# A Helical Minibinder Against FMN Reductase

The target was an FMN reductase from Hyphomicrobiales, a member of a class of enzymes that reduce flavin mononucleotide. Its sequence, which may represent one domain of the protein, was: MTHRFQTVESADYRNGMARLAAAVNIVTTRTADGRFGFTASAVCSVSDAPATLLACINRTSSCFPAFDRARFFSVNTLAPSHEALSDLFGGKTSMTERFSSGRWVEGRTGVPVLEDALVSFECELANAFDEGTHRVLFGRVIDLRSSDQEAALLYYSRRYVAWNNS

The site consisted mostly of loops, bordered by short stretches of helix and strand. Facing it was an 81-residue minibinder with this starting sequence: SKEELREEIEAFHLKNLREIFEQLIEQDPDITAEELQEIVDEMLDNYEEALLGIFSEEEIEAAKAEFEAKAEKVLAEFLAR

This is the structural model for those sequences.
């Protein structure tokens, strides 16, 4: 006897995910064509031995051609001071416009790294897996930088929220 | 050339649209035309975004119209299956 479970409706899923508070990040790479980056909340730790995270990219994204070929990428966790930068990298904006703001420096691998991020992770691509509209990028963390920022930028109920431990 | 670049971007996005459709339909045979149309609409917005800073507004509007027509044909092909 065969039975099959349907997935929930997309609108219900989006409403549910809006209640899942998430850190806001900017994920970047560099190719021969320049710097590429997008705002993302779908980032999490996978393992600490070896140090591995994942980040998800929409395969419809204007950035996807760059990330499809990328050997290296960065994940830059944002502080509240970066709210405008988050909107810029998550909006309908050119790559030139995106990288005209923010304190971007070159990482060990050449990828853009946000100098004053709450924390930045410079990654070598270890594996990738496609699921539906998205690619899951597994990154081995080869460099890690923290700033003196203490508050996190979160996204909750479709709004930015600043979180401070004090 | 600029036109060759536009053609490469277009071809990549259309190829990617077809691949996404194949995977979504395989994963969910009950997926609706409306759900697939939402993906076309998203891809059109993202195609336009890929042209920003490279092409003029007039060039982008023309390229969008051509891309939309091709993407709707892709959708129609998959709906006819």

On the target, a loop running from Arg59 to Ser62 led into a helix bearing Phe64 and Pro65. Other loops contributed Gly91 to Ser94, as well as Gly132 and Thr133. The binder's first helix lay against target Arg59, Phe64 and Pro65, while its second met Asn58, Thr60 to Ser62, Lys92 and Arg98.

None of these binders was made or assayed; all structures and binding effects were computed. Each design was a mutant of the best one so far, called the reference, and was compared with it. The starting design was the first reference.

## 1. D30N

With D30N, the design was expected to bind about as well as the reference, and the mutation was not kept. Position 30 lay in a binder loop, where neither aspartate nor asparagine made lasting contact with the target. Its negative charge apparently mattered little.

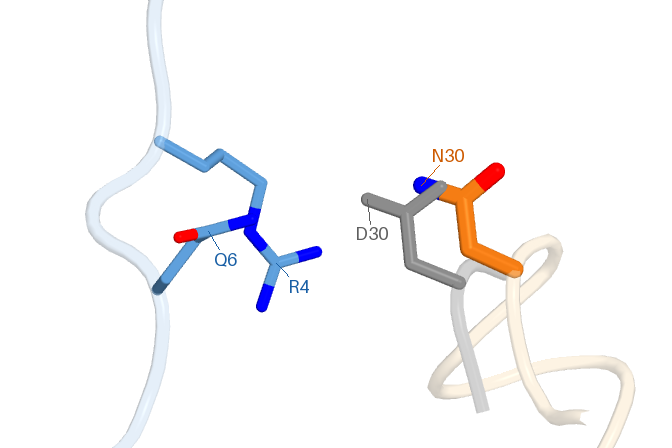
D30N, with the old side chain in gray, the new one in orange, and target Arg4 and Gln6 in blue. The close-ups each come from a single predicted structure, whose polar contacts are dashed; only those that persist from model to model count as bonds in the text.

## 2. E49D

E49D, in the second helix, was expected to give a weaker binder and was set aside. Binder Glu49 had hydrogen-bonded to target Ser62, rested against Ser62 and Lys92, and formed a salt bridge with Arg98. The aspartate variant could not be placed reliably on the target. Since aspartate retains the charge but is one methylene shorter, the position probably depended on reach.

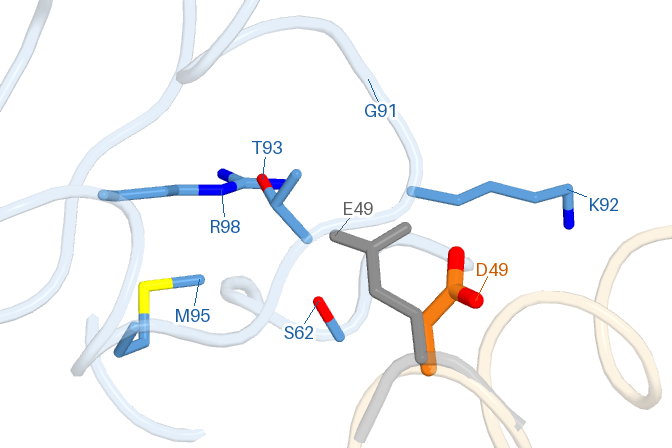
E49D, shown with target Ser62, Gly91, Lys92, Thr93, Met95 and Arg98.

## 3. P29S

Predicted binding was essentially unchanged by P29S, so the reference stood. Pro29, in a binder loop, had only grazed target Arg4, and serine found no stable partner. Elsewhere, binder Ile39 settled against target Thr133, without evident benefit.

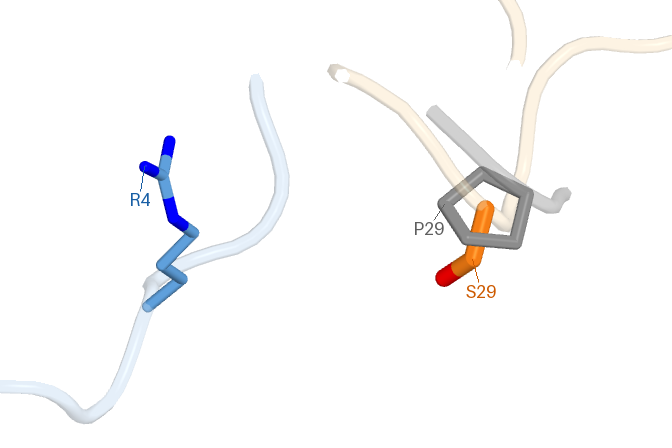
P29S, shown with target Arg4.

## 4. E42F

A much weaker binder was expected from E42F, which was discarded. Glu42, on the binder's second helix, had formed a hydrogen bond with target Asn58. With phenylalanine there, no dependable model of the complex emerged. A rigid aromatic ring was probably a poor substitute for a flexible acidic side chain beside this polar part of the target.

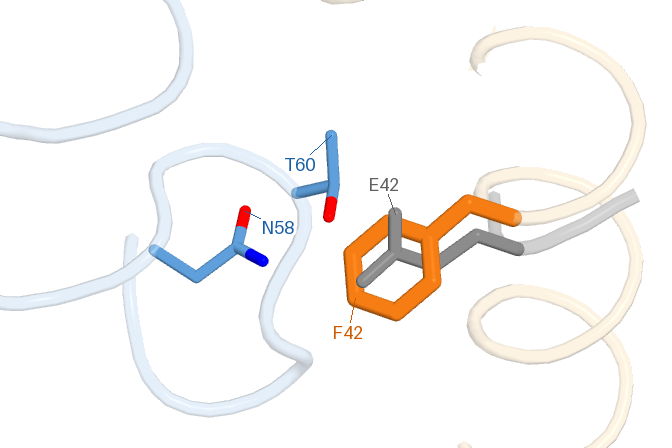
E42F alongside target Asn58 and Thr60.

## 5. A50K

The A50K design was expected to be a weaker binder and was not retained. Ala50 of the second helix had made only glancing contact with target Ser62, and the lysine variant's position on the target was uncertain. A long side chain may have lacked room, or its positive charge may have been unwelcome at a site containing target Lys92 and Arg98.

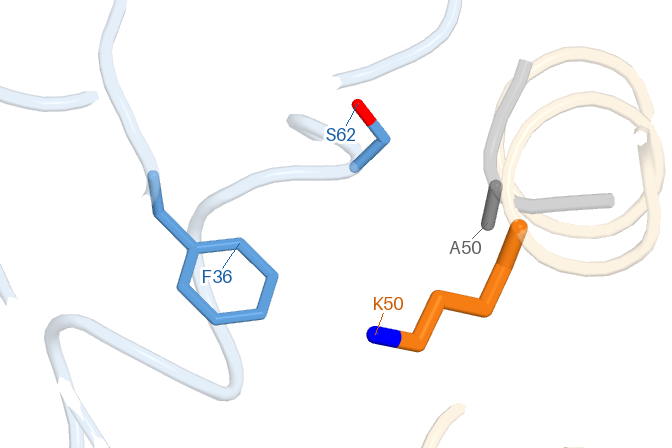
A50K with target Phe36 and Ser62.

## 6. I9M

I9M was expected to produce a stronger binder, and this design became the reference. Neither isoleucine nor methionine at this first-helix position touched the target consistently, and the salt bridge between binder Asp45 and target Lys92 was lost. The contacts therefore did not explain the gain, although they suggested that this salt bridge was dispensable.

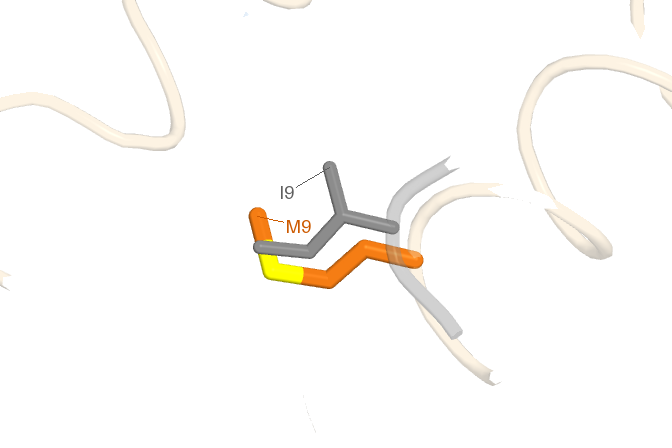
I9M, with no target residue near enough to be drawn.

## 7. N46D

Added to the Met9 reference, N46D was expected to make a far weaker binder and was dropped. Asn46, on the second helix, had hydrogen-bonded to both the backbone and the side chain of target Thr60 while lying against Thr60 and Ser61. The mutant had no well-defined binding mode. Aspartate is nearly the same size as asparagine, so the likely difficulty was a charged group pressed against the loop, partly stripped of water and perhaps facing a backbone carbonyl.

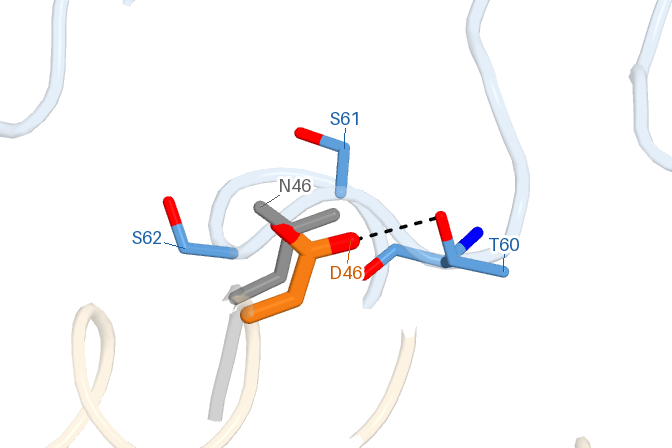
N46D beside target Thr60, Ser61 and Ser62.

## 8. N46Q

The design carrying N46Q was also expected to be a much weaker binder, leaving the reference unchanged. Binder Asn46 had fitted closely against target Thr60 and Ser61, whereas the glutamine variant could not be positioned with confidence. Glutamine preserves the neutral amide but adds a methylene, which suggested that there was little spare room between helix and loop.

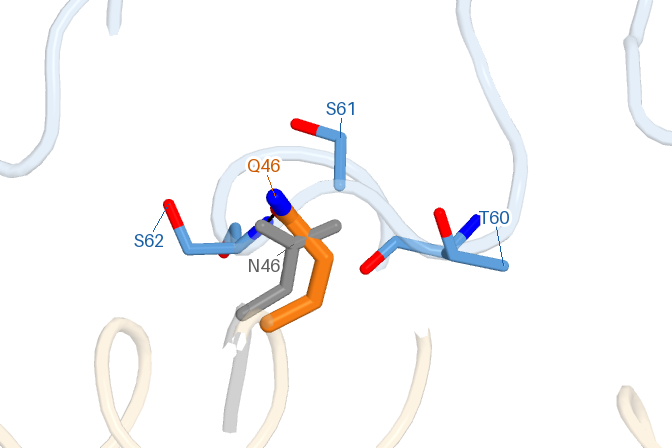
N46Q with target Thr60, Ser61 and Ser62.

## 9. I39N

For I39N the expectation was a far weaker binder, and the mutation was rejected. Ile39 of the second helix had merely brushed target Thr60 and Thr133, yet asparagine left the complex without a reliable arrangement. Such light contacts hardly accounted for so large an effect. Isoleucine may have supported the binder's own hydrophobic packing, a role ill suited to asparagine, which is polar and a poor helix former.

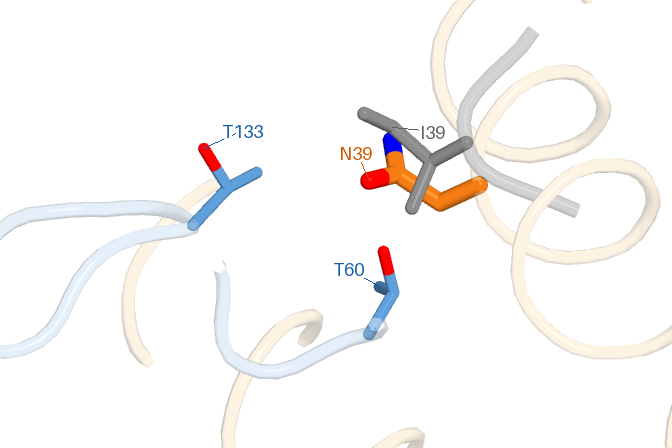
I39N, shown with target Thr60 and Thr133.

## 10. E42K

E42K gave a design expected to be a much weaker binder, and it was not carried forward. In the current reference, binder Glu42 hydrogen-bonded to target Asn58 and Thr60 and also leaned on Thr60. No trustworthy placement was found for the lysine variant. Reversing the charge may have been costly next to a target loop that already carried the positive Arg59.

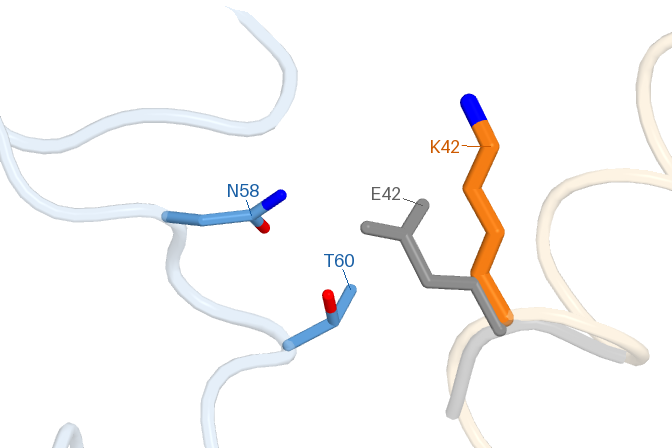
E42K beside target Asn58 and Thr60.

## 11. M43R

The reference also survived M43R, which was expected to yield a far weaker binder. Met43, on the second helix, had packed against target Thr60, while the arginine variant's bound arrangement remained unresolved. Methionine offers a pliable nonpolar surface that suits threonine's methyl group. A larger, charged side chain was probably hard to fit and to solvate in the same space.

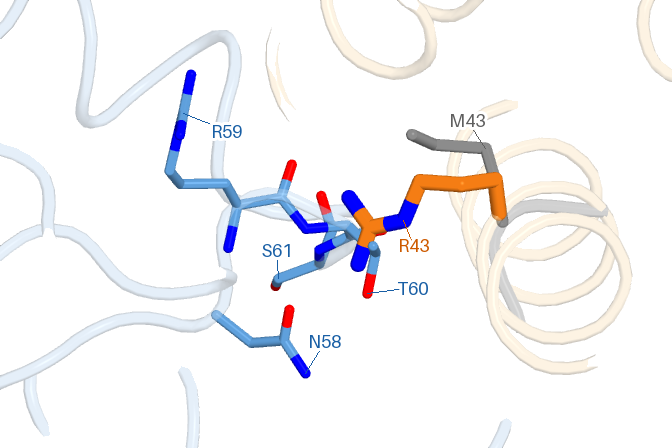
M43R laid onto the earlier design's pose, with target Asn58, Arg59, Thr60 and Ser61.

## 12. N46G

With N46G, the design was expected to be a much stronger binder, and it became the reference, now carrying I9M/N46G. The hydrogen bonds from binder Asn46 to target Thr60 disappeared, and glycine only skimmed Thr60, Ser61 and Ser62. Binder Glu42 also lost its hydrogen bond to target Asn58.

No added contact explained the gain, and glycine ordinarily destabilizes a helix. Read together with N46D and N46Q, however, the result suggested a crowded spot where added charge or length was penalized and removing the side chain let the helix sit more comfortably against the loop. Asparagine's hydrogen bonds may never have repaid the cost of accommodating it.

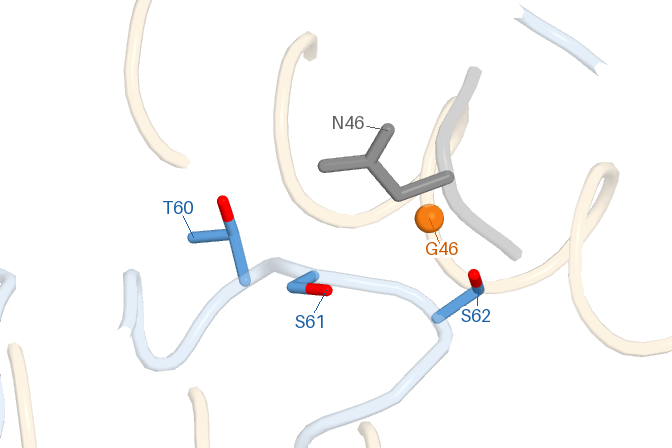
N46G alongside target Thr60, Ser61 and Ser62.

## 13. H13F

A stronger binder was expected from H13F, making I9M/H13F/N46G the reference. His13, on the first helix, had scarcely reached target Pro65. Phenylalanine packed against that residue, and binder Met9, one helical turn away, now did so too. Aromatic faces pair well with proline rings, so the gain plausibly came from a more complete nonpolar cluster around Pro65.

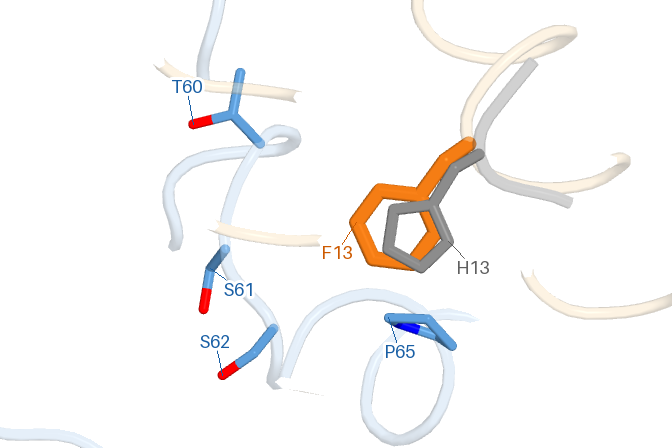
H13F with target Pro65, Thr60, Ser61 and Ser62.

## 14. E42I

The E42I design was expected to be a weaker binder, so Glu42 stayed. Both side chains rested on target Thr60, and a hydrogen bond gained between binder Gln27 and target Glu131 did not offset the change. Glutamate had now outperformed phenylalanine, lysine and isoleucine, in this case without its hydrogen bond to target Asn58. Its advantage may have lain in being well solvated and negatively charged near a basic site.

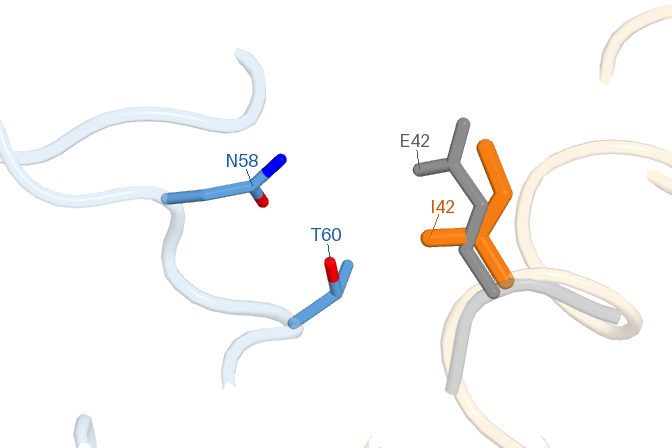
E42I, shown with target Asn58 and Thr60.

## 15. I20N

I20N was expected to result in a weaker binder and was not adopted. Ile20 of the first helix had lain against target Arg59, whereas asparagine made only marginal contact with Arg59, Gly132 and Thr133. Arginine has a nonpolar stem beneath its charged tip, and isoleucine probably supported it better than a small amide could.

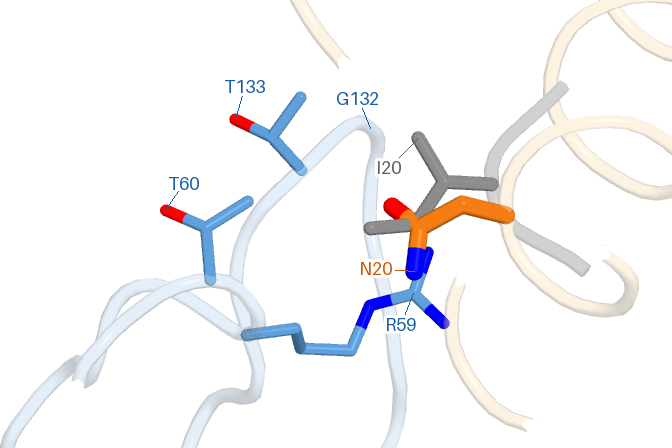
I20N with target Arg59, Thr60, Gly132 and Thr133.

## The resulting design

The best design overall was I9M/H13F/N46G. It was expected to be a much stronger binder than the starting design, and its interface was predicted with confidence. Its sequence was: SKEELREEMEAFFLKNLREIFEQLIEQDPDITAEELQEIVDEMLDGYEEALLGIFSEEEIEAAKAEFEAKAEKVLAEFLAR

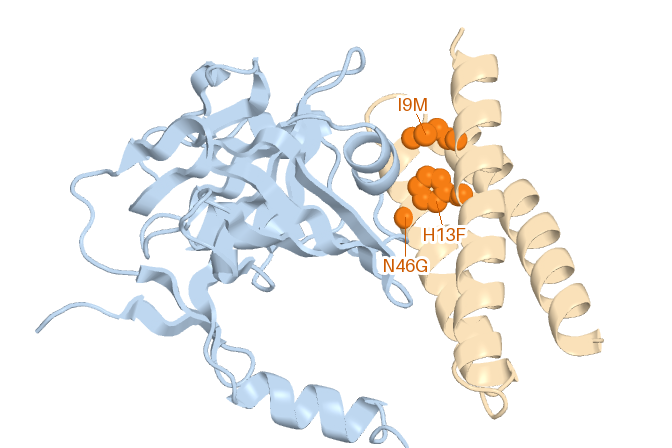
The whole final complex, with the target in pale blue, the binder in pale orange, and side chains that differ from the start as orange spheres.

## What the target favored in a binder

Opposite the target loop from Thr60 to Ser62, the predictions favored a close-fitting second helix, with glycine at binder position 46 and a small alanine at 50. Target Thr60 was best met by the nonpolar Met43 and the acidic Glu42, with a hydrophobic Ile39 nearby. Binder position 49 called for the full length of glutamate, which reached target Ser62 and Arg98.

Along the first helix, the predictions favored nonpolar cover for target Pro65 from Met9 and Phe13, and hydrophobic support for target Arg59 from Ile20. Other binder residues contributed to the modelled interface but were never varied. Phe12 lay against target Phe64, Pro65 and Asp68, while binder Asn16, Glu19 and Gln23 gave target Arg59 its polar partners. Binder Glu48 formed a salt bridge with target Lys92, and binder Leu52 covered the target loop from Lys92 to Ser94.

The predictions disfavored positive side chains at binder positions 42, 43 and 50, hydrophobic replacements at 42, asparagine in place of isoleucine at 20 or 39, a shorter acid at 49, and added charge or length at 46. At that position, they favored leaving room for the target loop over forming hydrogen bonds to it.